The target is a peptidyl-prolyl cis-trans isomerase from Sphingomonadales, or possibly one domain of it. Enzymes of this class speed rotation about the peptide bond preceding proline. The site considered here spans strands, loops and helices, including a long helix toward the C-terminus.

Target sequence: MTEITRVPLQPIAKGALGKLWLGVAAAALAAGGLAWATLPKGVDVDVIKAGTGPSPTVADVVQINYKGMLENGKVFDQAERAVFPVEGVIPGFTQALEKMQKGGKYKVEIPAELAYGAQAQRNPQTGAVEIPANSDLVFEIELLDFKSRAEVEAQMRMMQQLQQQMQAQGGGAAKGGMPKGGMPPQPQ

The binder is a 65-residue miniprotein with two helices and a C-terminal tail, and it starts without a reliably modelled pose.

Starting binder sequence: QPPSPYSERERRQAEQLRDRLREMLREARENGADPAVIAELEKLLREAEFLLRLWFEEYKGPRAQ

Modelled complex:
């Protein structure tokens, strides 16, 4: 025996409750969309080949193979054994490098906000647009090596000392002036 | 930041060091030098090439504006 028939509870299809749930859903979607739009964007780094050891920092210089592409696959830049500091590149590229390990290969997706944003990049020789405004970028990167700036400075000093030793020995002694390997002296 | 803050003289000196290390490595291989000597020369050459690329070649990567 159902003695209590509540008309307000029974007819969701009568509109008032359903319209409230549509309004709540619309407000939730709007709030969620606004929250998502205001979150900081990051790079997407997919591992193609795992590397080992620590990752580069902004204080480091990297050596990489890379290929830069638009979303449509058009290559806009490519280099082998390129060497440059981790800082001073587009922010998304810096963020990607900081997630890599030596010997690894990666596919990187960089949103326009972390790349060139609204500024198109033009070929300086032709004036042609190489990277359109608001382009998301795709990079394939292999991290070959990296060193701190302090390590690079120390290596420069060592190479300068080596060059001075090689010059001071008159060139003819250069064959035996480096590692003390026990190798017999060579004829001049 | 541009990769090469150094003068043309410093560039030539670095190139000369690289070329000399290449020659020493070639001679060591031809003369059958100790593998440890060859490995050290290979390491030094890689280091010299790294510095040369950093400081004397134009940086072309994805630069910040």

Every structure and every effect on binding described here comes from computation, not from experiment. Each mutant carries replacements in the binder and is compared with the baseline, the best design up to that point.

What happens with Leu51 to Val and Arg53 to Lys in the second helix, plus Pro62 to Asp in the tail?

Prediction: The mutant underperforms the starting design in silico. Neither can be placed on the target with confidence, so contacts offer no explanation.

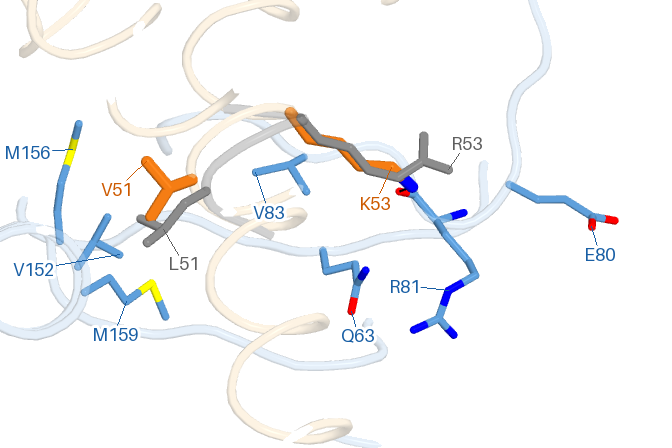
Leu51 to Val and Arg53 to Lys near target Val83, Met156 and Met159, with old side chains gray, new ones orange and target residues blue. The close-ups each come from a single predicted structure, whose polar contacts are dashed; the text goes by what most predictions agree on, which may be fewer bonds.

How does Phe56 to Glu, just past the second helix, compare?

Prediction: It outperforms the baseline in silico and is carried forward. A credible pose emerges, although Glu56 makes no lasting contact with the target. A charged side chain may suit an exposed position better than an aromatic ring, but the contacts cannot confirm this.

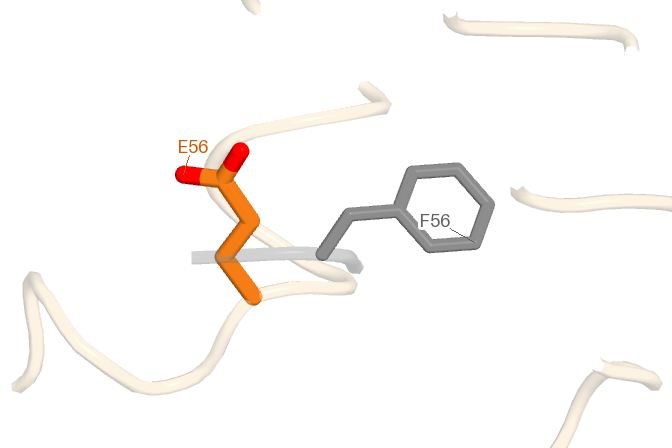
Phe56 to Glu, with no target residue near enough to draw.

What follows from Ala33 to Leu between the helices, with Leu44 to Val and Phe50 to Ala in the second helix?

Prediction: In silico, this mutant underperforms by a wide margin, and its pose becomes uncertain. In the baseline, Ala33 has no steady partner, Leu44 rests against target Leu162, and Phe50 lies across target Val61, Gln63, Val83 and Lys147. Shrinking both contacting side chains probably removes nonpolar surface that holds the helix in place.

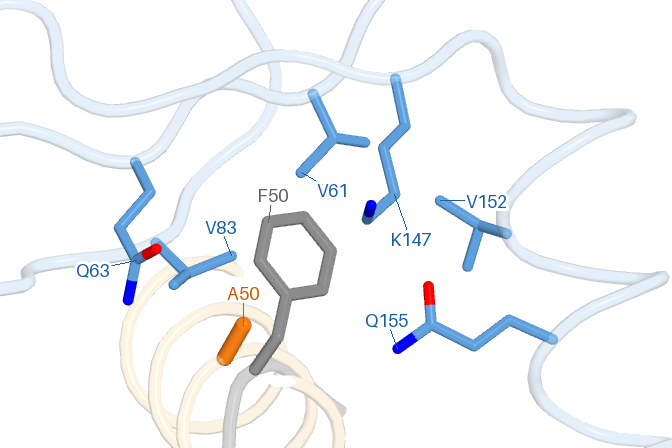
Phe50 to Ala, laid onto the baseline pose, beside target Val61, Gln63, Val83 and Lys147.

Does Asn31 to Arg, at the end of the first helix, make a difference?

Prediction: The mutant roughly matches the baseline in silico and is not kept. Neither side chain engages the target consistently, so the added charge seems to have nothing to act on.

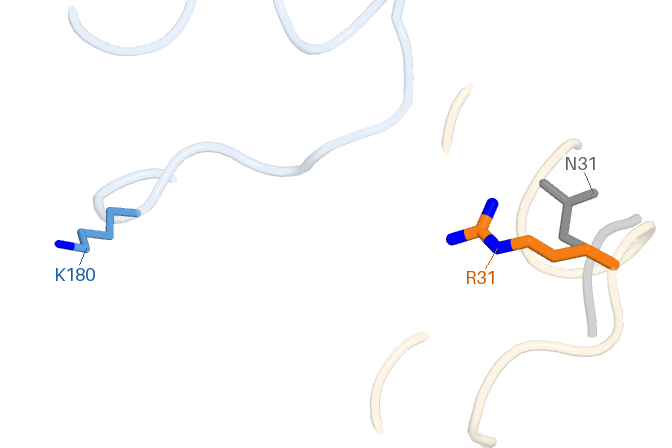
Asn31 to Arg, with target Lys180.

What is the effect of Gln13 to Glu in the first helix, together with Phe50 to Met and Ala64 to His?

Prediction: The combination heavily underperforms in silico and has no dependable pose. In the baseline, Gln13 leans on target Gln163, and Ala64 grazes target Gly88, Val89 and Ile90. Methionine may be a poor substitute for the flat Phe50 ring on the target's strands, though the new charge at 13 or bulk at 64 could also be responsible.

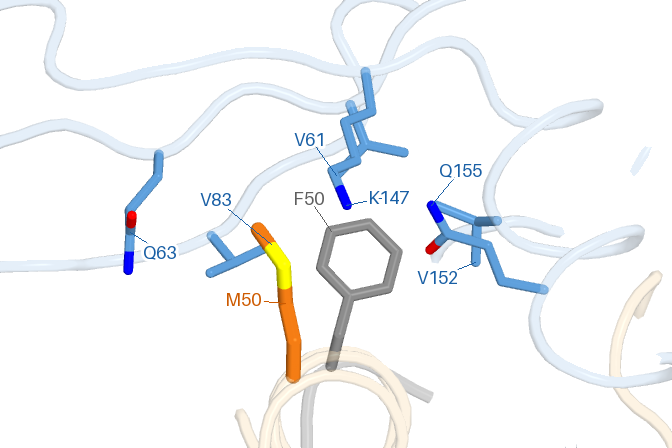
Phe50 to Met near target Val61, Gln63, Val83 and Lys147.

How do Pro5 to Met, Trp55 to Met and Tyr59 to Pro fare together?

Prediction: They greatly outperform the baseline in silico, and all three are carried forward. Trp55, at the end of the second helix, has no steady partner, whereas Met55 settles against target Met156, perhaps because a flexible nonpolar chain fits there more easily. Positions 5 and 59 make no lasting contact before or after. Binder Arg63 also gains hydrogen bonds to the backbone of target Pro85 and Glu87 and contact with Gly88. No single replacement can be credited.

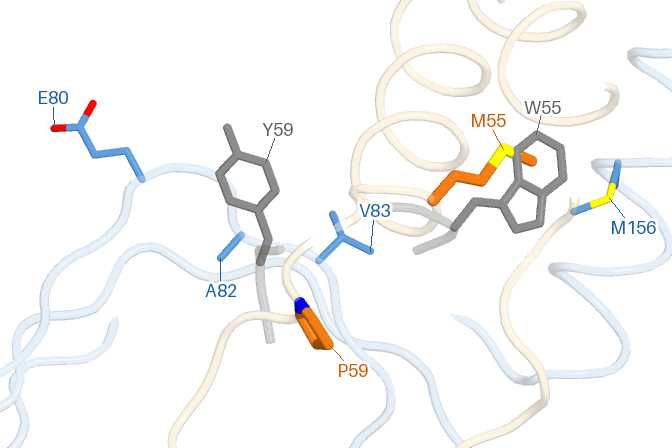
Trp55 to Met and Tyr59 to Pro, with target Glu80, Ala82, Val83 and Met156.

What does Lys60 to Arg do on its own in the tail?

Prediction: It underperforms in silico. Lys60 lies against target Phe84, while Arg60 forms a salt bridge with target Asp77 and a hydrogen bond to the Gln78 backbone. Binder Pro62 gains contact with target Val89, but binder Arg63 loses its hold on target Pro85, Glu87 and Gly88. In this version of the tail, the new polar contacts apparently fail to repay the rearrangement.

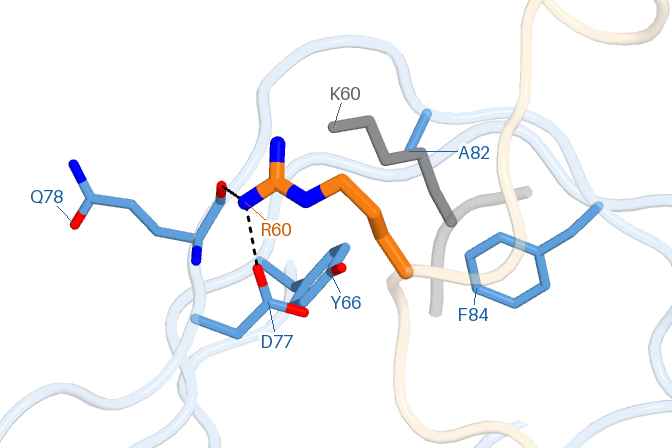
Lys60 to Arg among target Tyr66, Asp77, Gln78 and Phe84.

What comes of Asp34 to Ala between the helices, with Glu47 to Leu and Phe50 to Leu?

Prediction: This mutant underperforms badly in silico, leaving no trustworthy pose. In the baseline, Asp34 has no steady partner, while Glu47 touches target Gln155 and Met159 and makes a backbone hydrogen bond to Gln155. Leu50 stays hydrophobic but may cover the target's strands less well than the ring does, although the replacements cannot be separated.

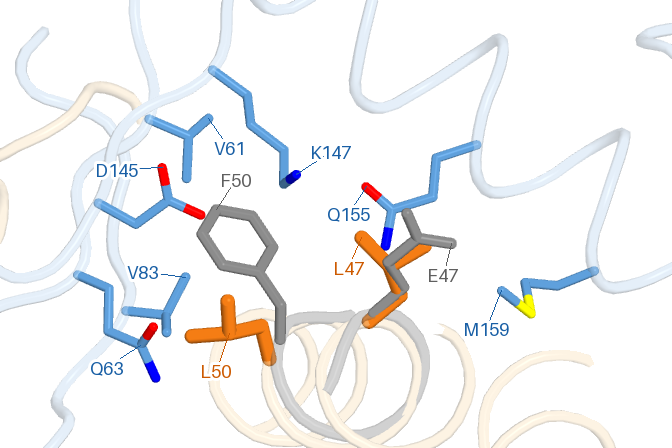
Glu47 to Leu and Phe50 to Leu, laid onto the baseline pose, near target Val61, Val83, Gln155 and Met159.

How does the tail respond to Glu57 to Pro, Glu58 to Ile and Pro62 to Leu?

Prediction: The mutant outperforms in silico and becomes the baseline. Like Glu57, Pro57 has no steady partner, but Ile58 meets target Pro85 and Gly88 where Glu58 held nothing. Pro62 touches target Ile90, Phe93 and Phe139; Leu62 sits among Tyr66, Phe84, Val89, Phe93 and Phe139, keeping the backbone-to-backbone hydrogen bond with Ile90. Fuller occupation of this largely aromatic pocket plausibly helps.

Nearby, binder Pro59 and Lys60 gain contact with target Tyr66 and Pro124, respectively, and the backbone of binder Gly61 trades target Tyr66 for Asp77. Binder Arg63 loses its hydrogen bonds to target Pro85 and Glu87, so these seem dispensable.

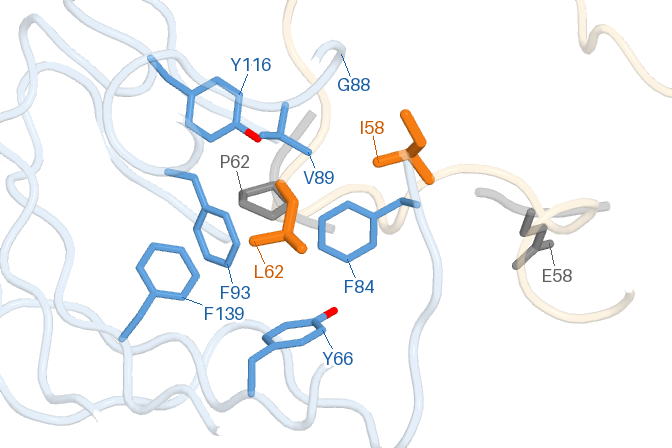
Glu58 to Ile and Pro62 to Leu, with target Tyr66, Phe84, Gly88, Val89, Phe93 and Phe139.

What results from Gln13 to Arg, Phe50 to Ile and Lys60 to Glu?

Prediction: Together they strongly underperform in silico. Of the Phe50 partners, Ile50 retains only target Val83. Arg13 and Glu60 keep their backbone hydrogen bonds, to target Gln163 and Tyr116, but lose their packing against Gln163 and Pro124. Binder Glu47 and Leu51 also give up contacts with target Gln155, suggesting that the second helix is less well seated.

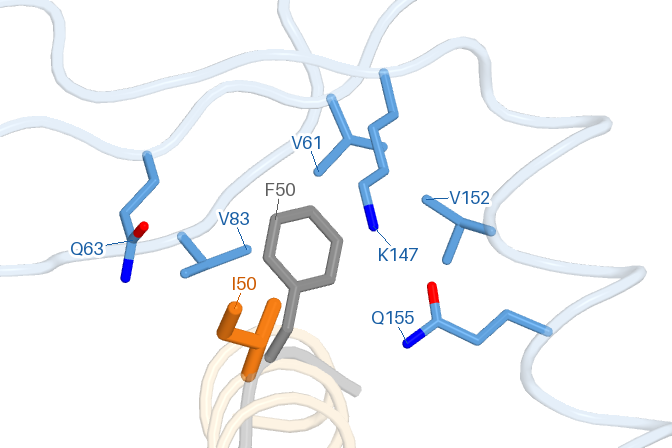
Phe50 to Ile beside target Val61, Gln63, Val83 and Lys147.

Where do Pro3 to Ala, Arg20 to Phe in the first helix and Gly61 to Pro in the tail lead?

Prediction: The result underperforms the baseline in silico by a large amount. Position 3 still has no steady partner, and Phe20 keeps target Met166 while adding Gly172. Pro61 touches target Phe76 and Asp77 and still bonds to Tyr116, but lacks the backbone NH of glycine and loses the hydrogen bond to Asp77. Binder Ile58, Pro59 and Lys60 lose target Gly88, Tyr66 and Pro124, respectively, which suggests that the rigid ring distorts the tail.

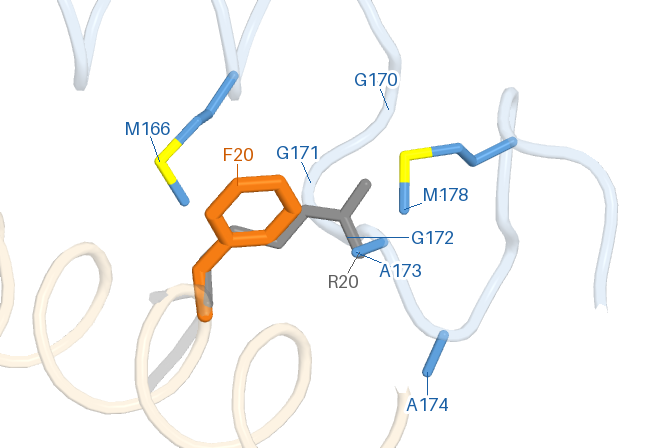
Arg20 to Phe near target Met166 and Gly172.

What about Glu10 to Asp and Leu17 to Ala in the first helix, with Leu62 to Pro?

Prediction: In silico, the mutant underperforms markedly. Asp10 touches target Met156 and hydrogen-bonds to Gln160, both of which Glu10 only brushes. However, Ala17 keeps target Met159 while losing Leu162 and Met166, and Pro62 no longer reaches target Phe139. Binder Lys60 also moves from target Pro124 to Asp77. Thinner hydrophobic packing in both places probably outweighs the gains.

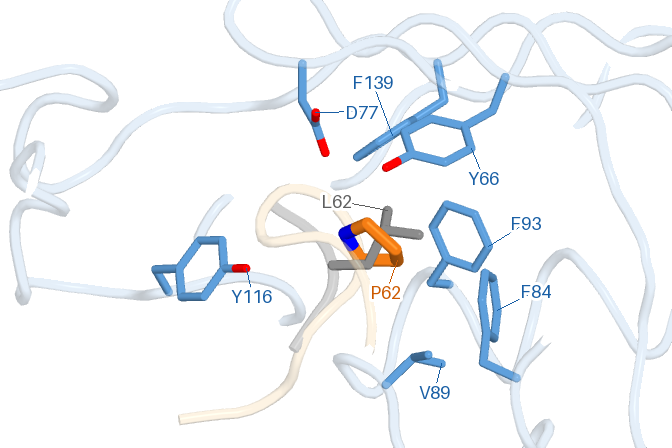
Leu62 to Pro among target Tyr66, Phe84, Val89, Phe93 and Phe139.

How does Glu10 to Asp perform alongside Glu23 to Asp and Leu62 to Phe?

Prediction: This mutant is about level with the baseline in silico and is not adopted. Asp10 only grazes target Gln160, and position 23 has no steady partner either way. Phe62 keeps the Leu62 contacts, adding packing against target Ile90 and a backbone hydrogen bond to Tyr116, while binder Arg53 and Lys60 lose links to target Arg81 and Pro124. The pocket appears to accept either large hydrophobic side chain.

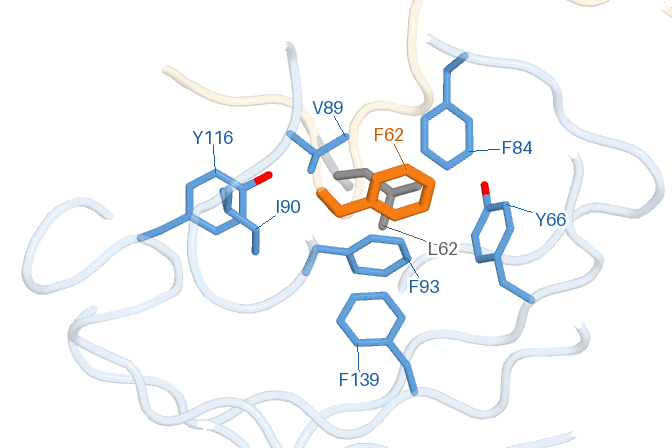
Leu62 to Phe among target Tyr66, Phe84, Ile90, Phe93, Tyr116 and Phe139.

What happens when Phe50 to Leu joins Leu54 to Phe, one turn along the helix, and Gln65 to Leu?

Prediction: The mutant severely underperforms in silico, and the pose shifts. Leu50 holds nothing steadily. Leu54 covers target Val61, Val83 and Phe84, whereas Phe54 keeps Val61 and turns toward Asp145, Phe146 and Lys147. Leu65 cannot make the hydrogen bond from Gln65 to target Gln121 and only skims Ile90 and Tyr116. The binder's N-terminus finds new partners, but its first helix loses contacts with target Leu162 and Gln163. A ring at 54 does not appear to stand in for one at 50.

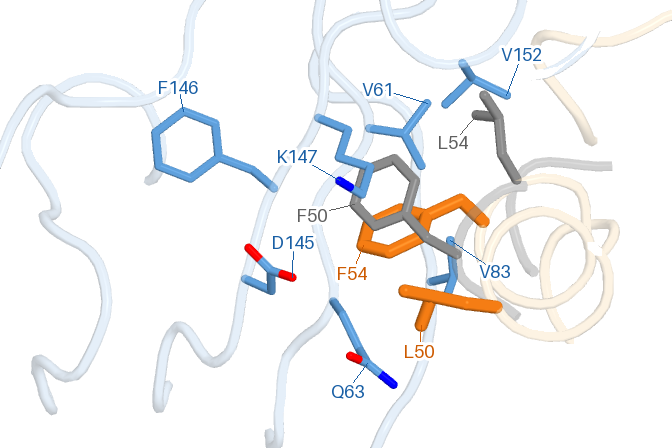
Phe50 to Leu and Leu54 to Phe, with target Val61, Val83, Phe146 and Lys147.

What is the outcome of Leu17 to Val, Glu47 to Ile and Lys60 to Arg?

Prediction: This set outperforms the baseline in silico and is carried forward. Val17 keeps target Met159, exchanging Leu162 and Met166 for Gln163. Ile47 loses the backbone hydrogen bond to target Gln155 but packs against Gln155, Met158 and Met159, a good chemical match for a methionine-rich helix. Binder Leu21 and Leu44 gain target Met166 and Met158, respectively.

Arg60 keeps the Lys60 contacts with target Tyr116 and Pro124, adding a salt bridge to Glu130 and a hydrogen bond to the Arg122 backbone. The same replacement underperformed alone, with different partners, so its value may depend on the remodelled tail, or the gain may come from the helices.

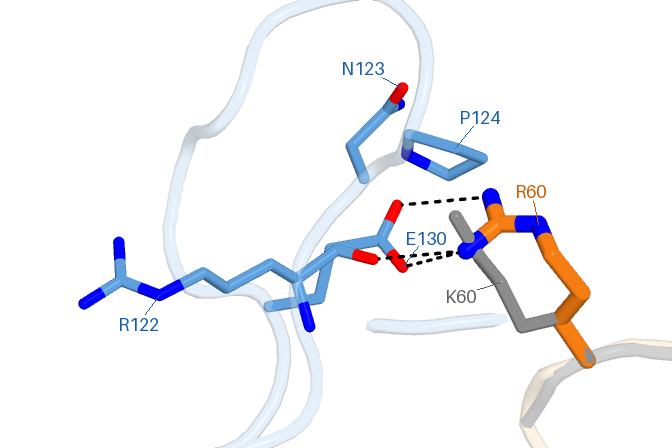
Lys60 to Arg with target Arg122, Asn123, Pro124 and Glu130.

What do Arg9 to Glu, Lys43 to Arg and Arg53 to Ala do?

Prediction: They neither outperform nor underperform appreciably in silico, and the baseline stands. Positions 9 and 43 have no lasting target contact before or after. Ala53 gives up target Arg81 but keeps Val83, suggesting that the long side chain adds little.

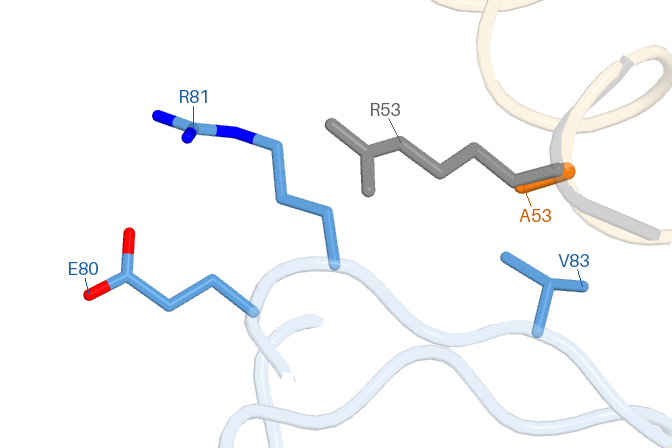
Arg53 to Ala near target Glu80, Arg81 and Val83.

And if Arg9 to Glu and Arg53 to Ala are combined with Pro3 to Ala?

Prediction: In silico performance is essentially unchanged, so the baseline is retained. Positions 3 and 9 lack steady partners, Ala53 again touches only target Val83, and binder Leu44 picks up target Met159 without evident benefit.

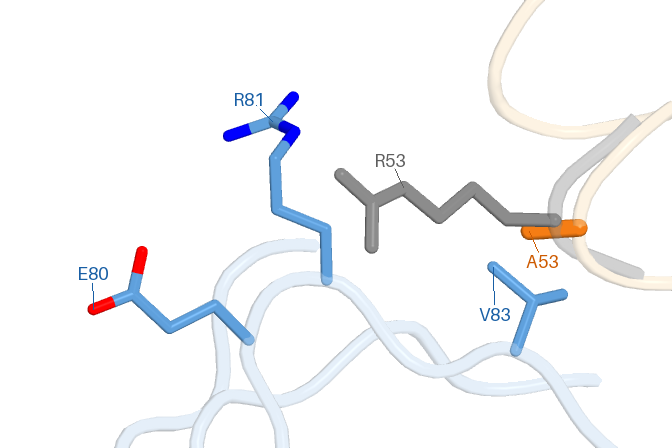
Arg53 to Ala, with target Glu80, Arg81 and Val83 drawn.

The best design overall is the mutant that adds Val17, Ile47 and Arg60 to the earlier Met5, Met55, Glu56, Pro57, Ile58, Pro59 and Leu62. It far outperforms the start in silico and has a confidently predicted interface.

Final binder sequence: QPPSMYSERERRQAEQVRDRLREMLREARENGADPAVIAELEKLLRIAEFLLRLMEPIPRGLRAQ

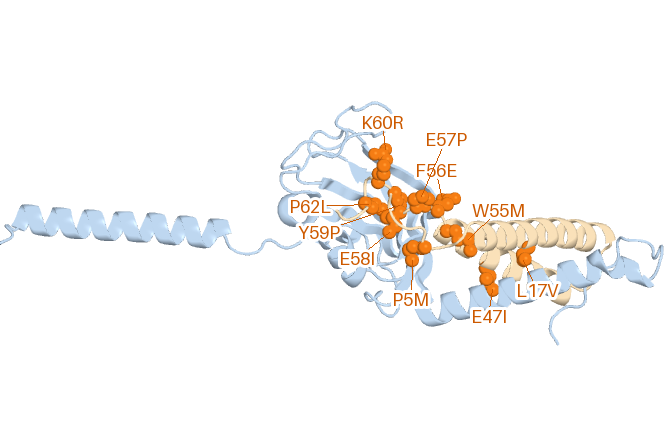
The final complex, with the target pale blue, the binder pale orange and side chains that differ from the start as orange spheres.

For this target, the predictions favor a binder that covers three surfaces. On the strands around target Val61 and Val83, they favor Phe50 supported by Leu54. Every mutant lacking Phe50 does far worse in silico, although each carries other replacements too. Along the helix from target Gln155 to Met166, they favor mostly nonpolar side chains, namely binder Val17, Leu21, Leu44, Ile47, Leu51 and Met55, with Gln13 and Gln16 meeting target Gln163.

In the pocket lined by target Tyr66, Phe84, Val89, Phe93 and Phe139, they favor leucine or phenylalanine at binder position 62. Around it, the tail is modelled with a hydrophobic Ile58, a flexible Gly61, backbone hydrogen bonds to target Gly88, Ile90 and Tyr116, and Arg60 reaching target Glu130. Binder positions 9, 23, 31, 43 and 53 appear tolerant. The predictions argue against losing the ring at 50, trimming 17 to alanine, placing proline at 61 or 62, and assuming that a new salt bridge is a gain in itself.